Target, a caspase family p20 domain-containing protein from Rotaria: MAKANNQTKIISRRKLALVIGIGNYEYCKKLQNAENDANSMASALQSIGFIVTKKINLTHDEIETVLLNFKQSIRQGDMILFYFSGHGIQCEDQNFLIPKEQNNSDDNNFRQSMLSLNKSTIQMKDNNDINYENLKRYMIHVQRFVEDFRVQLPFVTICLLDCCRVYYFSNPNLVKITARNPFANTHKVNDVKRVTNVGFVFVFACAAGTEADDNQKEENGLFTKHLLNHITKPNKDILMVLRAVTGAVTTESKSKQIPHYTVSLSTEDNICLCETDQGK

Starting minibinder: MEGYSPEVQEYLREMEKRGRKAKSPHELFMRFFYFIVLEGKFPNFSLEERKAVFREGERLYEEMFVNKR

Every structure and binding outcome here is predicted by computation, not measured.

## Variant 1

Problem: How should p.Arg18Val + p.Leu38Phe + p.Phe42Arg rank in predicted binding against the parent sequence, the best design so far?

Solution: Level, so the parent stays. In the binder's second helix, Phe38 keeps leucine's contacts with target Cys28, His87 and Ile98 and adds Ile89, suggesting room for a ring. Binder loop residue 42 trades target Thr121 for Phe169, while position 18 makes no steady contact either way.

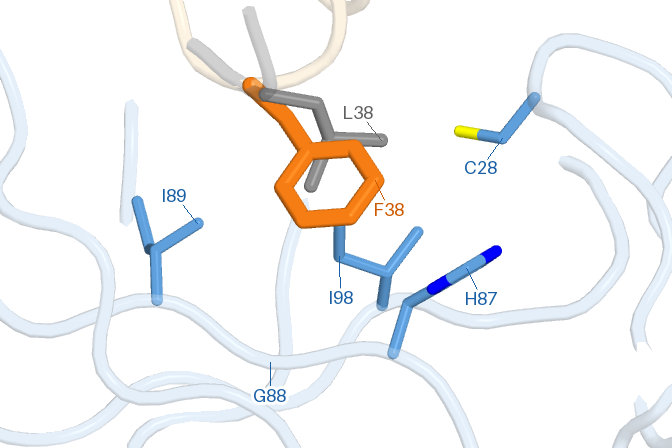
The p.Leu38Phe swap near target Cys28, His87, Ile89 and Ile98, with the old side chain gray, the new one orange and target residues blue. Only one of the repeated predictions is pictured each time, with dashes for its possible hydrogen bonds; the text counts only contacts that most of the models share.

## Variant 2

Problem: If p.Phe29Ser + p.Arg31Met + p.Tyr34Met were the only difference from the parent, would predicted binding remain the same?

Solution: No, it would decrease sharply. On the binder's second helix, Phe29 spans target Phe110, Ser113, Met114, Leu117 and Tyr138; serine reaches only Phe110. Binder Met34 loses tyrosine's hydrogen bonds to target Gln102 and the Tyr138 backbone, while Met31 still meets target Tyr27. Lost aromatic bulk is a plausible cause.

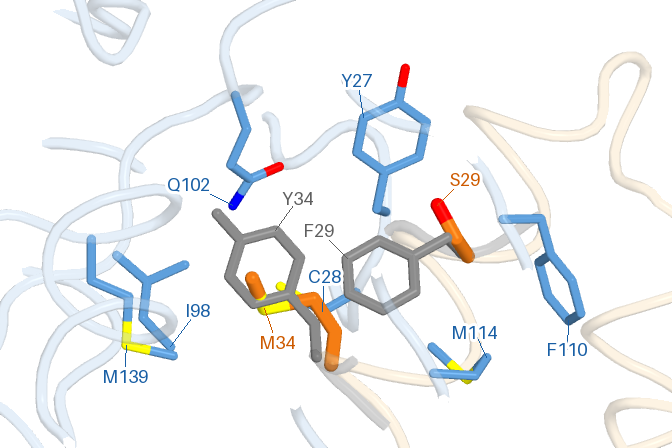
The p.Tyr34Met and p.Phe29Ser swaps near target Tyr27, Gln102, Phe110 and Met114.

## Variant 3

Problem: What is the predicted binding outcome of p.His26Arg + p.Leu28Phe + p.Tyr61Phe?

Solution: No meaningful shift, although the binder repositions. Its residue 26 trades a hydrogen bond to the target Asn104 backbone for one to Tyr27. Binder Phe28 and Phe61 both leave target Phe110 for Met114, so the exchanges may balance.

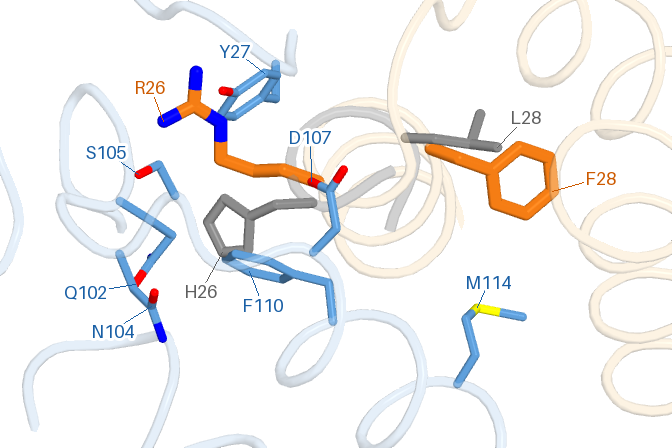
The p.His26Arg and p.Leu28Phe swaps near target Tyr27, Asn104, Phe110 and Met114.

## Variant 4

Problem: Describe the change in predicted affinity resulting from p.Phe33Leu + p.Tyr34Phe + p.Arg50Lys.

Solution: Predicted affinity holds steady. Binder Leu33 keeps target Leu117 and Tyr138 but gives up Asn134, Leu135 and Met139. Binder Phe34 retains its hydrophobic neighbours without tyrosine's hydrogen bonds. Those bonds may be dispensable, or offset by a new salt bridge from binder Lys50 to target Asp129.

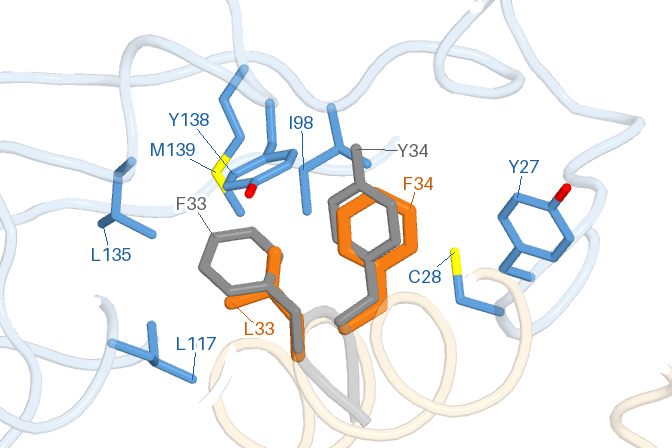
The p.Tyr34Phe and p.Phe33Leu swaps near target Tyr27, Ile98, Leu117 and Tyr138.

## Variant 5

Problem: Where should p.Phe32Leu + p.Arg50Gln + p.Phe54Leu rank against the parent in predicted binding?

Solution: Level with it. Binder Leu32 loses target Met114 and only grazes Phe110. On the binder's third helix, Leu54 also loses target Met114 but keeps Leu117 and Asn118, and Gln50 reaches target Ile122. Neither ring appears essential here.

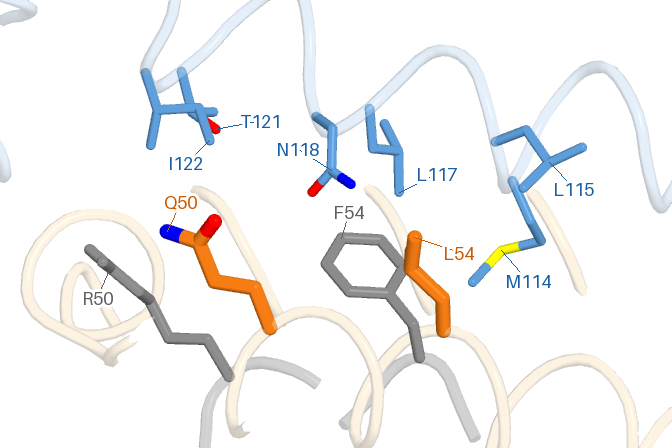
The p.Phe54Leu and p.Arg50Gln swaps near target Met114, Leu117, Asn118 and Ile122.

## Variant 6

Problem: With only p.Leu28Val + p.Phe29Tyr changed, would predicted binding stay the same?

Solution: No, it would decrease. The shorter binder Val28 loses target Phe110. Binder Tyr29 leaves target Ser113, Leu117 and Tyr138 and picks up Arg111 as the pose shifts. Its added hydroxyl may fit poorly in this largely hydrophobic site.

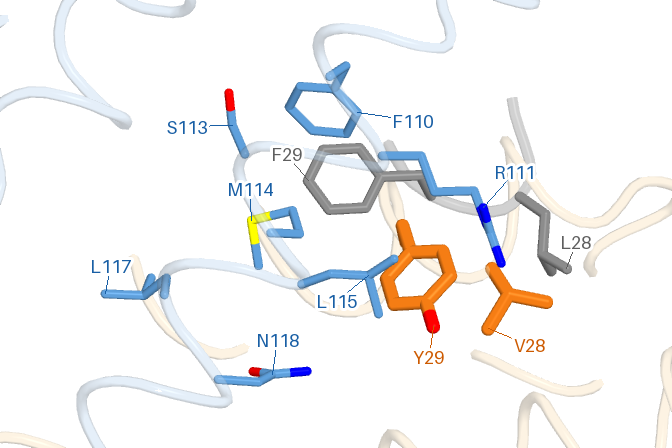
The p.Phe29Tyr and p.Leu28Val swaps near target Phe110, Arg111, Met114 and Leu117.

## Variant 7

Problem: What binding outcome is predicted for p.Phe33Asn + p.Val66Leu?

Solution: A large reduction. Of the target patch that binder Phe33 covers, the small, polar asparagine keeps only Leu135, and the binder moves. Binder position 66 scarcely meets the target even in the parent, making the swap at 33 the likelier cause.

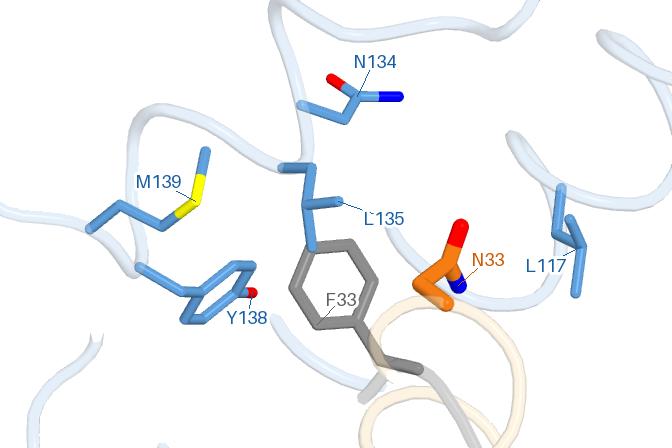
The p.Phe33Asn swap near target Leu117, Leu135, Tyr138 and Met139.

## Variant 8

Problem: Describe how predicted affinity responds to p.Phe29Val + p.Phe33Asn.

Solution: It falls steeply. Binder Val29 retains only target Phe110 and Met114, and binder Asn33 just brushes target Leu117. Both rings that lay against target Tyr138 are gone, probably leaving the centre of the interface underfilled.

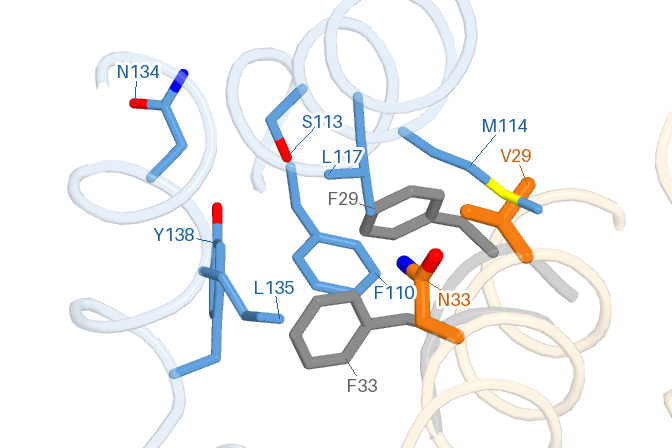
The p.Phe29Val and p.Phe33Asn swaps near target Phe110, Met114, Leu117 and Tyr138.

## Variant 9

Problem: How should p.Phe33His + p.Phe54Val + p.Gly57Ile be ranked in predicted binding?

Solution: Below the parent. Binder His33 keeps only target Tyr138, binder Val54 merely skims target Asn118, and binder Ile57 finds no steady partner. Leucine is tolerated at 33 and 54, so histidine may be too polar and valine too short, though their effects cannot be separated.

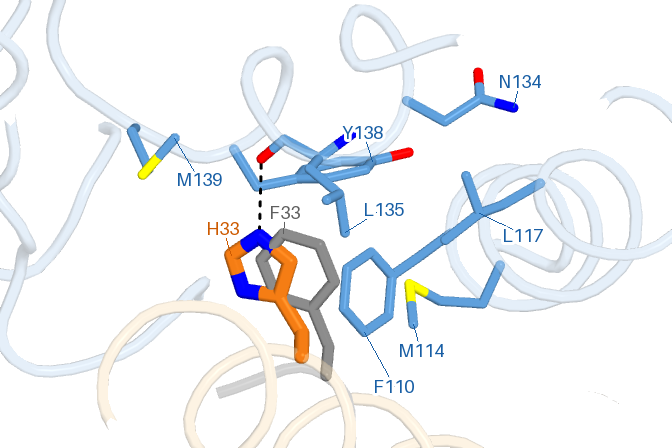
The p.Phe33His swap near target Leu117, Asn134, Tyr138 and Met139.

## Variant 10

Problem: Would predicted binding be unchanged if p.Glu27Ala + p.Phe33Pro were the only difference?

Solution: No, it would decrease greatly. The binder cannot be placed reliably, so its new contacts are unknown. Alanine removes a negative charge near target Glu26, but proline removes a central ring and probably disrupts the binder's second helix.

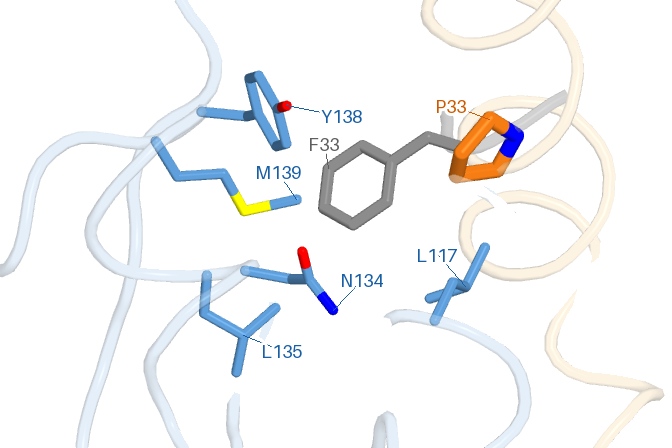
The p.Phe33Pro swap, laid onto the parent's pose, near target Leu117, Tyr138 and Met139.

## Variant 11

Problem: What is the predicted outcome for binding of p.Phe29Tyr + p.Val37Ile + p.Gly57Leu?

Solution: A reduction. The pose again shifts with binder Tyr29, which now touches only target Arg111 and Met114. Binder Ile37 keeps target Ile89 but loses Met139, and binder Leu57 makes no lasting contact. The repetition points toward the tyrosine without isolating it.

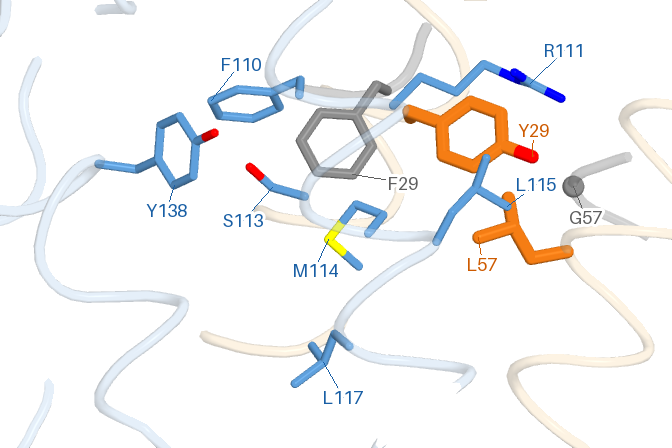
The p.Phe29Tyr and p.Gly57Leu swaps near target Phe110, Arg111 and Met114.

## Variant 12

Problem: Describe the effect of p.Met30Arg + p.Pro43Gly + p.Tyr61Phe on predicted affinity.

Solution: Predicted affinity falls. Binder Arg30 keeps target Tyr27 and Gln102 but loses Tyr138. Binder Gly43 largely lets go of target Phe169 and may loosen its own loop. Binder Phe61 preserves its contacts and is tolerated in variant 3, so the other swaps are likelier causes.

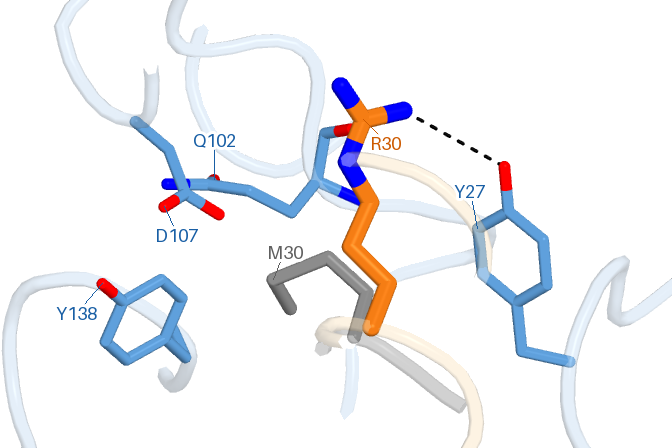
The p.Met30Arg swap near target Tyr27, Gln102 and Tyr138.

## Variant 13

Problem: How should p.Phe32Met + p.Val37Leu rank in predicted binding?

Solution: Level with the parent, which is still the starting design. Binder Leu37 meets target Ile89, Met139 and Tyr168 just as valine does. Binder Met32 loses target Phe110 and only brushes Met114, again suggesting that this ring is secondary.

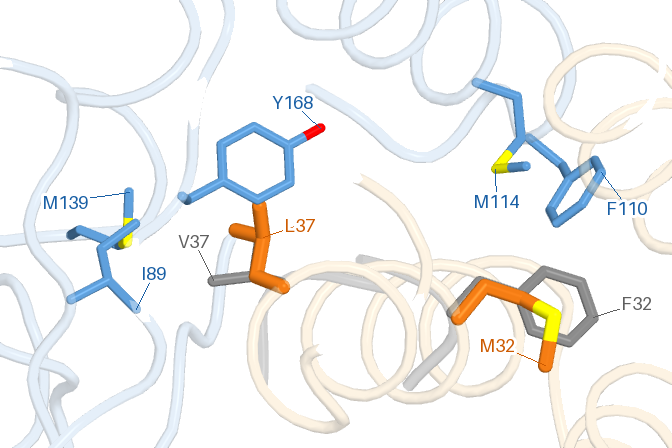
The p.Val37Leu and p.Phe32Met swaps near target Ile89, Phe110, Met114 and Tyr168.

## Variant 14

Problem: If p.Met30Phe + p.Ile36Val + p.Arg50Met were the only difference, would predicted binding remain the same?

Solution: No, it would increase, and this variant becomes the parent. Binder Phe30 keeps methionine's partners, target Tyr27, Gln102 and Tyr138, and a ring may suit those tyrosines better. Where binder Arg50 only grazes target Thr121, methionine lies against Lys125 and Phe169, avoiding a like charge beside the lysine. Binder Val36 stays marginal. No swap can be credited alone.

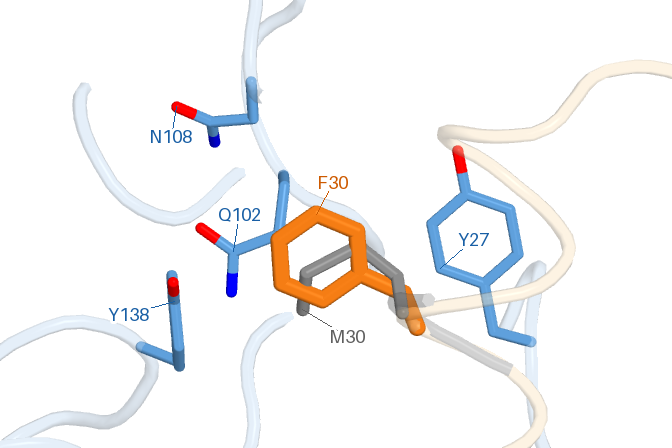
The p.Met30Phe swap near target Tyr27, Gln102 and Tyr138.

## Variant 15

Problem: What binding outcome is predicted for p.Gly19Leu + p.Lys51Leu?

Solution: An improvement, so both swaps pass into the parent sequence. Binder Leu51 settles against target Ile122, a hydrophobic partner that lysine hardly reaches. Nearby, binder Met50 gains target Thr121 and binder Phe54 regains target Met114. Leu19 makes no steady target contact, but might stabilize the binder's first helix.

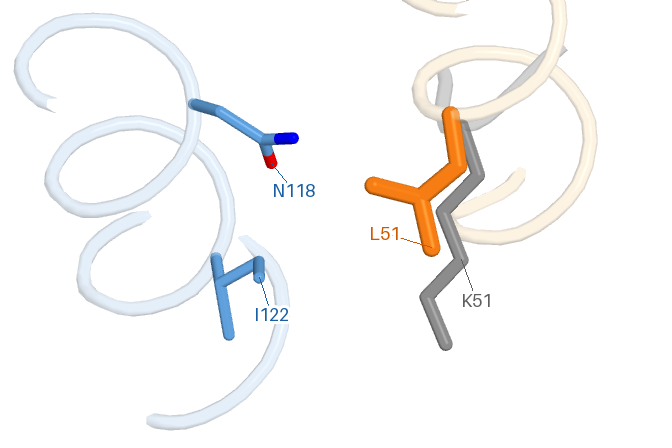
The p.Lys51Leu swap near target Asn118 and Ile122.

## Variant 16

Problem: Describe the change in predicted affinity from p.Glu27Ala + p.Arg31His.

Solution: Predicted affinity falls, and the parent stays. In that parent, binder Arg31 forms a salt bridge with target Glu26 and a hydrogen bond to its backbone; histidine loses both. Binder Ala27 removes a like charge near target Glu26 but nearly loses target Tyr27. The losses apparently outweigh any relief from repulsion.

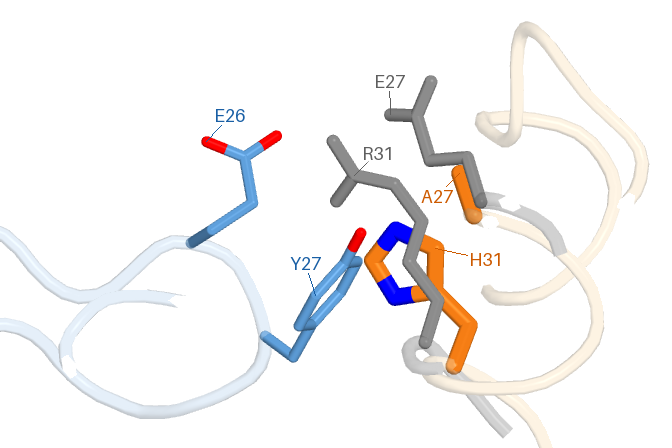
The p.Arg31His and p.Glu27Ala swaps near target Glu26 and Tyr27.

## What the target wants

The best design is variant 15, which carries p.Gly19Leu + p.Met30Phe + p.Ile36Val + p.Arg50Met + p.Lys51Leu. It has a confidently modelled interface and is predicted to bind far better than the start.

Final sequence: MEGYSPEVQEYLREMEKRLRKAKSPHELFFRFFYFVVLEGKFPNFSLEEMLAVFREGERLYEEMFVNKR

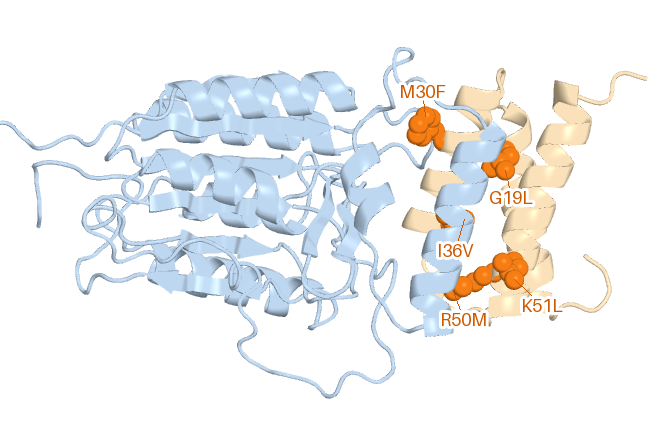
The final complex, with the target pale blue, the binder pale orange and side chains that differ from the start as orange spheres.

The predictions favor a hydrophobic face on the binder's second helix. Phe29 and Phe33 anchor it between the target's Phe110–Leu117 stretch and Tyr138, with Phe30 and an aromatic residue at 34 against target Tyr27. Binder positions 32, 37 and 38 accept other hydrophobic side chains, and 33 tolerates leucine in one combination.

On the binder's third helix, the predictions favor Met50, Leu51 and a sizeable hydrophobic residue at 54, along target Met114 to Lys125. The best design also pairs charges: binder Arg31 with target Glu26, and binder Glu58 and Glu62 with target Arg111, although those two glutamates are never varied.

Judging from combined swaps, the predictions disfavor small side chains or tyrosine at binder position 29, polar residues or proline at 33, and giving up Arg31. Added bulk at 57 finds no steady partner on this target.